The target is a bacterial heme-binding protein, and the binder is a 118-residue nanobody.

Target sequence: MKRVLNVGTALFLATTVLAGTQAGAQLADKKVLTLAAAKKMAAAAEAEATKNNWRVVIAIVDDGGHLLYLQRTDETQIGSIDIAIGKATTSVALKRPSKAVEDIIAGGRNAFLGVKGMTPLQGGLPIMVDNKLVGAIGVSGVTSQQDEQIAKVGLEALVK

Starting nanobody: QVQLQESGGGLVQAGGSLRLSCAASAALPRIFVMGWYRQAPGKERAAAAAAFINGETIAADSVKGRFTISRDNAKNTVYLQMNSLKPEDTAVYYCAAQLSSRSMDAYWGQGTQVTVSS

The predicted pose of the binder on its target:
């Protein structure tokens, strides 16, 4: 038992030292959100919107804020296109719901209007898998609260 | 460049109302967000209210329920209806605009003075 523990301890120490010397590695692995996953979330979000007779734009972006999926229900106002995308990109950029930025501006901070990629309106949610950001979903077309309700149902279709 | 022209400022007694207007140059078909900032004497410029291209709005907690922002997308014009005015609403009010969600450029008007006397 002590001989096995001593050998195991030496292996752990050697592995720890090697892992420590590689802590500064210049490249890391990451999971990437797929179109199939985006379609699954969008279908669930669309179902929630349809159930409530809500017409919306659903946007899903990857972890770099690049558009992966966009859907506009017929007759949804075209102004909701850029807003849905903006809510998603805001959530990715900050790793937080876009409501968090809206709350900051409502509290009197003025630094967030005019910031590239910022849409400080509720309705965007980050997509987190194993505590890692893989993208975001953004919704626009109804009230901000209803937009976020739709986004949450879409998000929960992939992540719970 | 975007040119913003404010109007409607002035002197008003406490409890009164004013309506501010801001028009962007007619050559621009769409502006992502337009809104109002204000700067009271000796204070930093702070957001008052903004209206987005889809009709969604935000307002500072200090003006909610008293100020109403509205927007005419066809005219690239934003309006601020200010009711129940208080002396602490005294400030220079600036119109601001952001042309797209992907731009860092914020455009500012020259400002219009609002003075609320007791």
């Amino acid at each position: 038992m002590k001989r096995v523990l001593n050998v195991g301890t030496a292996l752990f120490l050697a592995t720890t030292v090697l892992a420590g010397t590689q802590a500064g590695a210049q490249l890391a692995d990451k999971k990437v959100l797929t179109l199939a996953a985006a379609k699954k979330m969008a279908a669930a979000a669309e179902a929630e919107a349809t159930k409530n007779n809500w017409r919306v734009v659903i946007a899903i972006v990857d972890d770099g804020g690049h558009l992966l999926y966009l859907q506009r229900t017929d007759e949804t106002q075209i102004g909701s296109i850029d807003i849905a995308i903006g809510k998603a990109t805001t959530s990715v950029a900050l790793k937080r719901p876009s409501k968090a930025v809206e709350d900051i501006i409502a509290g009197g901070r003025n630094a967030f209007l005019g910031v590239k990629g910022m849409t400080p309106l509720q309705g965007g949610l980050p997509i987190m898998v194993d505590n890692k950001l893989v993208g975001a979903i953004g919704v626009s077309g109804v009230t901000s609260q209803q937009d976020e309700q739709i986004a949450k149902v879409g998000l929960e279709a992939l992540v719970k | 460049q975007v040119q913003l022209q404010e109007s409607g400022g002035g002197l008003v007694q406490a409890g009164g109302s004013l309506r501010l207007s801001c028009a962007a140059s007619a050559a621009l078909p769409r502006i992502f967000v337009m809104g109002w900032y204000r700067q009271a004497p000796g204070k930093e410029r702070a957001a008052a209210a903004a209206a987005f291209i889809n009709g969604e709005t935000i307002a500072a907690d200090s003006v909610k329920g008293r100020f109403t922002i509205s927007r005419d997308n066809a005219k690239n014009t934003v309006y601020l209806q200010m009711n129940s005015l208080k002396p602490e609403d005294t400030a220079v009010y600036y119109c601001a605009a952001q042309l797209s969600s992907r731009s860092m450029d914020a455009y500012w008007g020259q400002g219009t003075q609002v003075t609320v006397s007791s």

The site on the target includes helical stretches around I78–K87 and E102–N110, a loop from L113 to Q122, and the region of S140, S144 and D147. Numbering is sequential along each chain and follows no antibody scheme. All structures and binding effects here are computed, and no binder has been made or tested. Every replacement is in the nanobody, and each mutant is compared with the reference, the best design so far.

## Mutant 1: I53N, E56R, Q98V, S101T

These replacements are predicted to weaken binding greatly. No reliable complex emerges, so only the old contacts offer clues. Binder I53 packs on target G79 and I83, while binder Q98 and S101 hydrogen-bond to the target loop's backbone. Binder E56 forms a salt bridge with target K87, which arginine would plausibly repel.

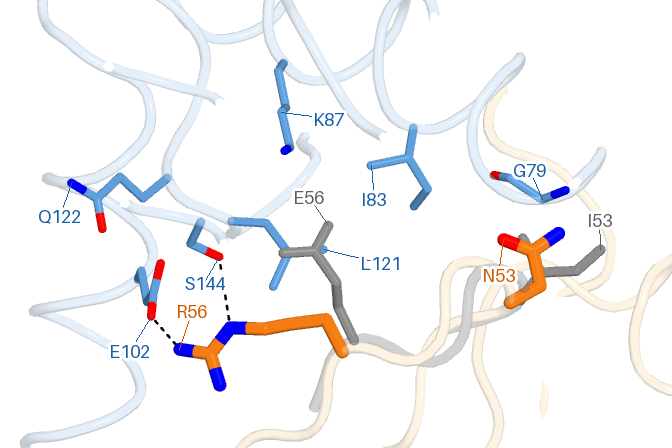
E56R and I53N near target G79, I83, K87 and S144, with old side chains gray, new ones orange and target residues blue. Dashes in these pictures mark polar contacts in a single prediction; a bond that most other predictions lack is treated as absent in the text.

## Mutant 2: F32A, N54H, R102E

The modelled interaction gets much weaker, and the nanobody's placement becomes uncertain. Alanine removes the CDR1 ring that rests on target D82, I83 and T119. Histidine displaces the CDR2 amide that hydrogen-bonds to target S140. Either could matter, whereas binder R102 only grazes target K116.

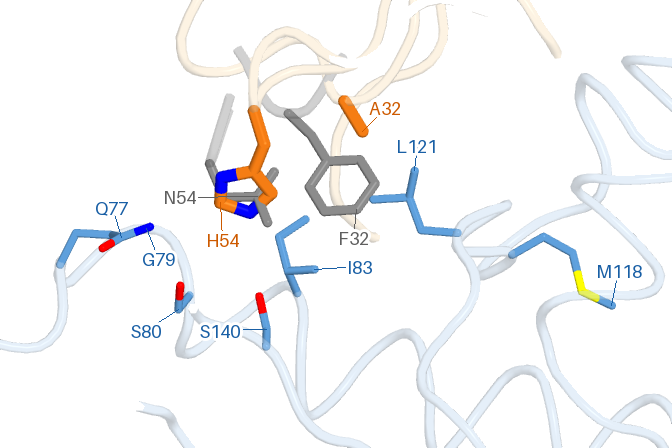
N54H and F32A near target Q77, G79, I83 and S140.

## Mutant 3: V33M

V33M is predicted to strengthen binding. Valine at this CDR1 position has no lasting target contact, but the longer methionine reaches target V115. The hydrogen bond to target G117 passes from binder S101 to S103. Binder Y37 loses its packing on target L113, and binder Q98 its bond to target G114. The new hydrophobic contact may outweigh these losses. This mutant becomes the reference.

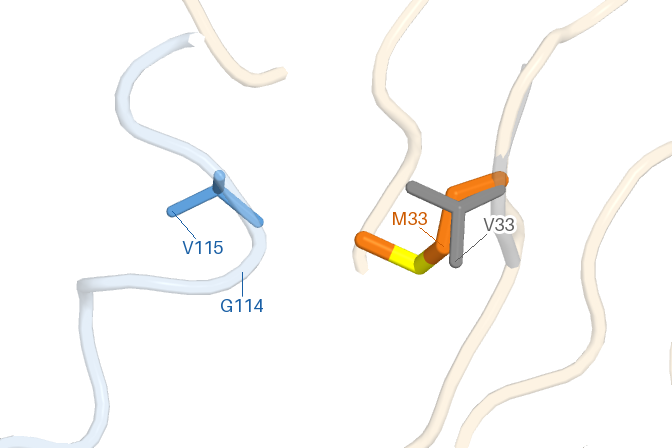
V33M beside target G114 and V115.

## Mutant 4: E56L

E56L is predicted to be very damaging. Leucine keeps this CDR2 position packed on target L121 but gives up the salt bridge to target K87 and the hydrogen bond to target S144. The carboxylate's polar partners appear to be worth far more than relief from the like charge of nearby target D147.

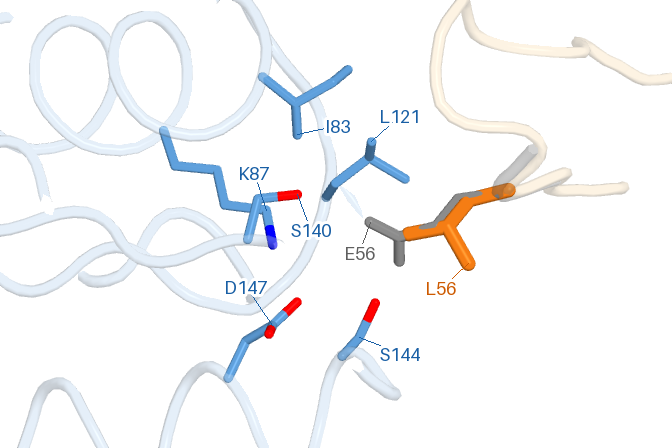
E56L among target K87, L121, S144 and D147.

## Mutant 5: R30H, F52I, I58M, M104E

Predicted binding falls sharply, and the complex cannot be modelled with confidence. In the reference, binder F52 covers target I83, P120 and L121, a hydrophobic patch that isoleucine may fill less well. Binder I58 lies on target E102 and I105, binder M104 touches target K116, and binder R30 is peripheral. No single cause can be separated out.

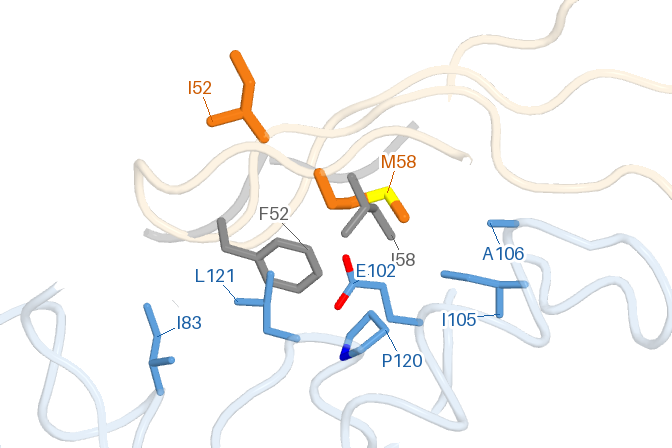
I58M and F52I near target I83, E102, I105 and L121.

## Mutant 6: A59F, Q98K, S101L

With this set, the modelled interaction gets stronger. In CDR3, leucine 101 settles against target D82, I85, G86 and G117, where serine made only glancing contact, and takes over the backbone bond to G117 from binder S103. Binder K98 hydrogen-bonds to the backbone of target V115, while binder F59 remains marginal. Binder M33, Y37 and A106 also gain packing on target L113.

Better filling of the space between helix and loop is a plausible explanation, though no replacement is isolated. All three carry forward into the new reference.

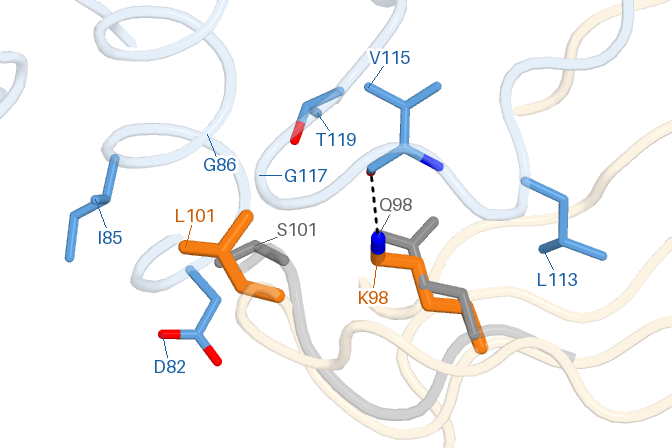
S101L and Q98K near target D82, I85, G86, V115 and G117.

## Mutant 7: R30H, F32L, M33I

This mutant is predicted to weaken binding substantially. Binder L32 keeps target I83 but loses D82 and T119, suggesting that the aromatic ring's breadth is useful. Binder I33 meets target F112 instead of L113, and binder H30 just brushes target I78. Despite some new contacts elsewhere, binder K98 loses its hydrogen bond and binder L101 leaves target I85.

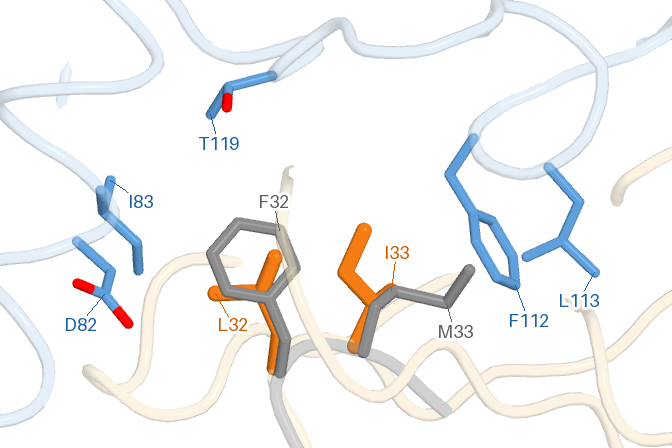
F32L and M33I near target D82, I83, F112, L113 and T119.

## Mutant 8: L28I

L28I is predicted to be tolerated, with essentially no change in binding. Neither side chain at this CDR1 position contacts the target steadily, which probably explains the indifference. The reference stays as it is.

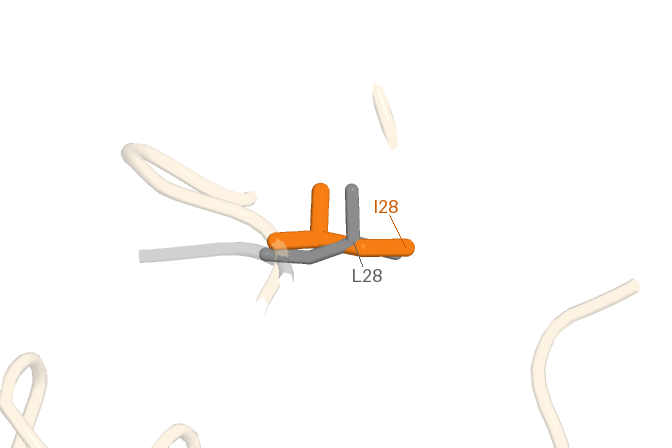
L28I, with no target residue close enough to be drawn.

## Mutant 9: I53M, E56D, A96W, S103G

Here the modelled interaction gets weaker. Binder D56 keeps the negative charge but loses the links to target K87 and S144, presumably because aspartate is too short. Binder M53 preserves the isoleucine's contacts, and binder G103 remains peripheral. Binder W96 gains packing on target L113, while binder A106 and W108 lose theirs.

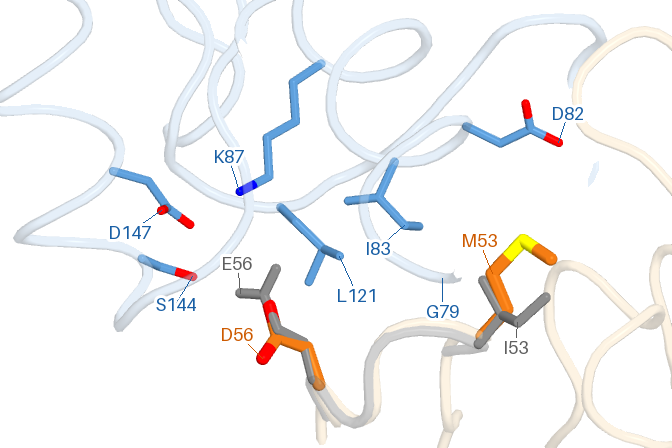
E56D and I53M near target G79, I83, K87 and S144.

## Mutant 10: F52V, N54D, E56Q, A96T

The combination is predicted to be severely damaging and yields no dependable bound structure. It shrinks the hydrophobic side chain at binder 52, puts a charge at 54 and removes the charge that pairs 56 with target K87. These CDR2 changes are likelier causes than A96T, which lies at the interface's edge.

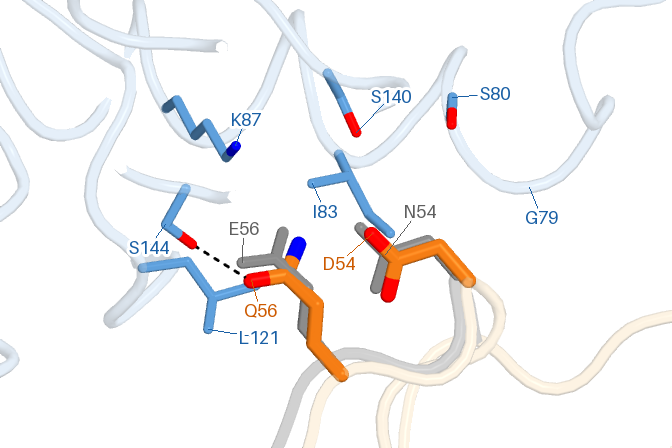
E56Q and N54D near target S80, K87, S140 and S144.

## Mutant 11: N54Y

N54Y alone is predicted to weaken binding drastically, and no trustworthy placement is found. Binder N54 sits against target G79 and I83, with its backbone bonded to target Q77 and its side chain to target S140. The spot seems to need a compact, neutral hydrogen-bonding group. That would also fit the histidine and aspartate mutants, although those carry other changes.

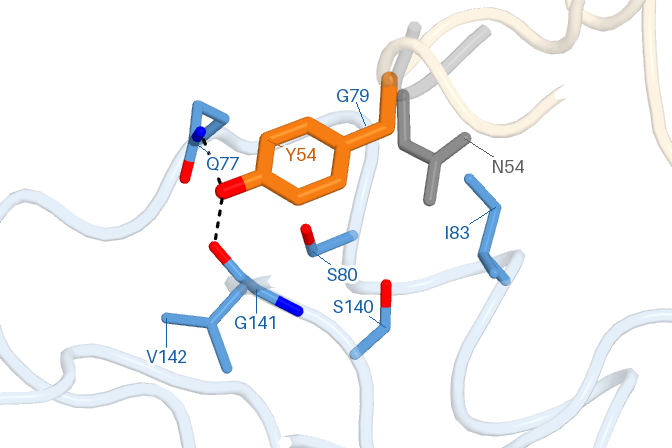
N54Y among target Q77, G79, S80, I83 and S140.

## Mutant 12: F32H, N54H, F59L, L101G

The modelled interaction becomes far weaker, again without a credible complex. Histidine makes the ring at binder 32 more polar and replaces the sensitive amide at 54. Glycine removes the side chain that binder L101 lays on target D82, I85 and G86. The damage could be shared, with the marginal position 59 an unlikely source.

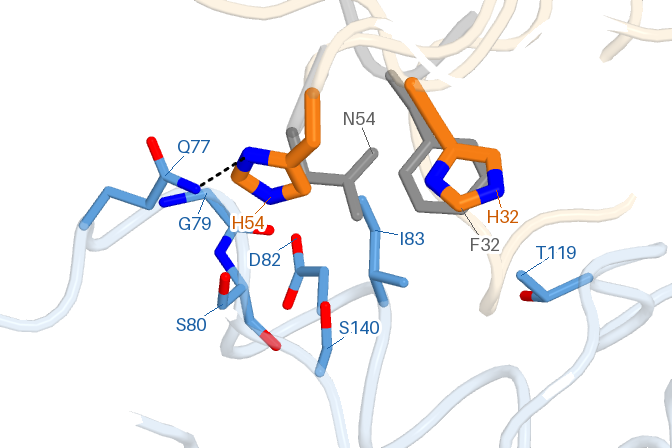
N54H and F32H near target Q77, D82, I83, T119 and S140.

## Mutant 13: N54L, E56D, A96Q, L101F

These changes are predicted to be strongly damaging. Binder F101 retains the leucine's contacts, and binder Q96 has no stable partner. Binder L54 packs into the asparagine's site without its hydrogen bonds, and binder D56 again misses target K87 and S144. Binder F52 and I53 also lose some packing. Hydrophobic contact apparently cannot substitute for the polar bonds of CDR2.

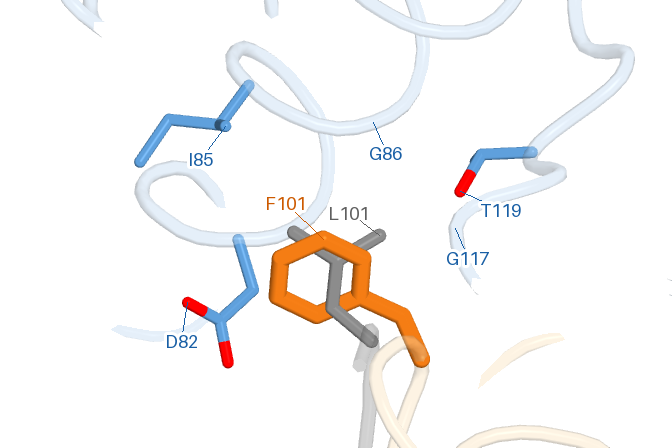
L101F against target D82, I85, G86 and G117.

## Mutant 14: M33V, F59A, L101T

Predicted binding weakens greatly with this trio. Binder T101 keeps the backbone bond to target G117 but loses the packing on target D82, I85 and G86. Binder V33 contacts target F112 instead of L113, as isoleucine did, while position 59 stays marginal. The result suggests that longer hydrophobic side chains help at 33, at 101 or at both.

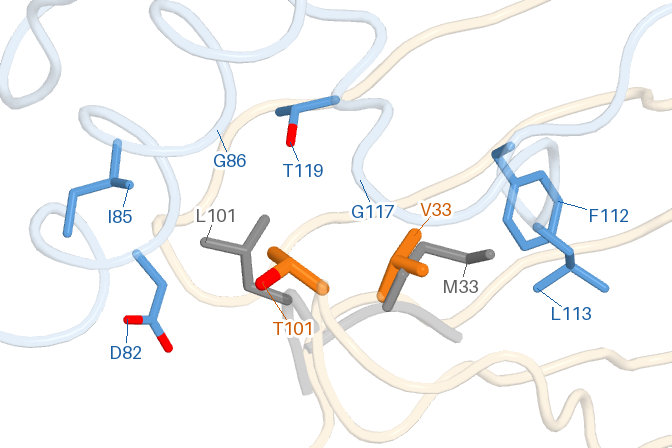
L101T and M33V near target I85, G86, F112, L113 and G117.

## Mutant 15: E56L, A97M, K98Q, L101N

The modelled interaction gets much weaker. E56L, predicted to be very costly by itself, again removes the salt bridge. Binder Q98 loses the bond to target V115, and binder N101 trades its packing for a hydrogen bond to target T119. Binder M97 makes no persistent contact. Whether the CDR3 replacements add to the damage is unclear.

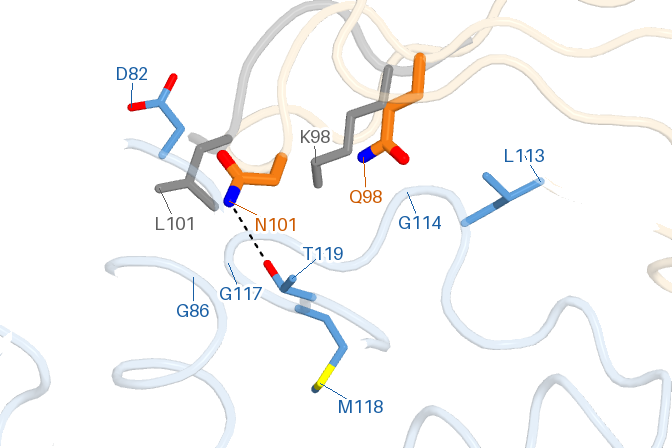
L101N and K98Q near target D82, G86, G114, G117 and T119.

## Mutant 16: I53L, I58F, A96G, M104R

This set is predicted to be advantageous. Binder F58 extends the packing on target E102 and I105 to target A106. Binder N54 gains a hydrogen bond to target S80, and binder E56 one to target S140. On the other hand, binder L53 keeps target G79 but loses I83, binder F52 leaves target P120, and binder G96 makes no contact. Binder R104 still packs on target K116, now with like charges close together.

The broader ring and richer CDR2 bonding may account for the gain, but individual contributions are unresolved. This mutant becomes the reference.

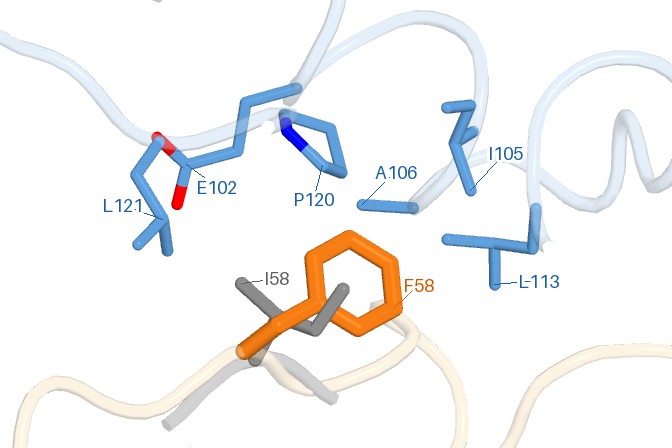
I58F beside target E102, I105 and A106.

## What this target wants

The best design is mutant 16, which carries V33M, I53L, I58F, A59F, A96G, Q98K, S101L and M104R. It has a confidently modelled interface and is predicted to bind far more strongly than the starting nanobody.

Final sequence: QVQLQESGGGLVQAGGSLRLSCAASAALPRIFMMGWYRQAPGKERAAAAAAFLNGETFFADSVKGRFTISRDNAKNTVYLQMNSLKPEDTAVYYCGAKLSLRSRDAYWGQGTQVTVSS

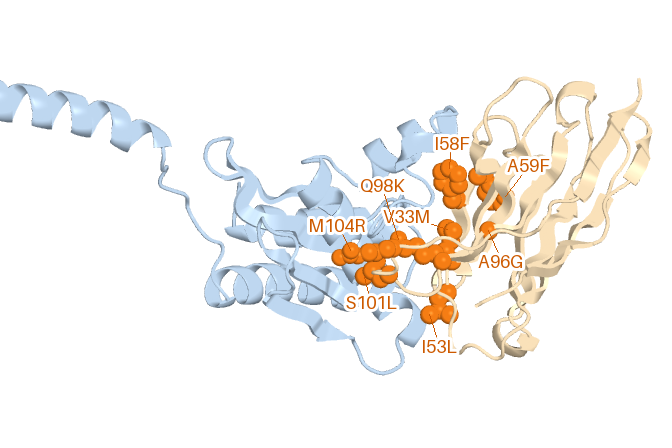
The final complex, with the target pale blue, the binder pale orange and side chains that differ from the start as orange spheres.

The predictions most clearly favor two polar residues in CDR2. Binder 54 suits asparagine, a small neutral amide that bonds to target S80 and S140. Binder 56 suits glutamate, which has the charge and reach for target K87, S140 and S144.

Around these, the models favor phenylalanine at binder 32 and 52 to cover target D82, I83 and L121, and another at 58 for target E102, I105 and A106. Leucine at binder 101 fills the space by target I85 and G86, while binder K98 bonds to the target loop's backbone. These preferences rest on combined replacements and are less certain. Methionine at binder 33 has a predicted benefit of its own, although it shows no steady contact in the final complex.

The predictions argue against bulk or added charge at binder 54, against shortening or neutralizing 56, and, more tentatively, against small or polar side chains at 32, 52 and 101.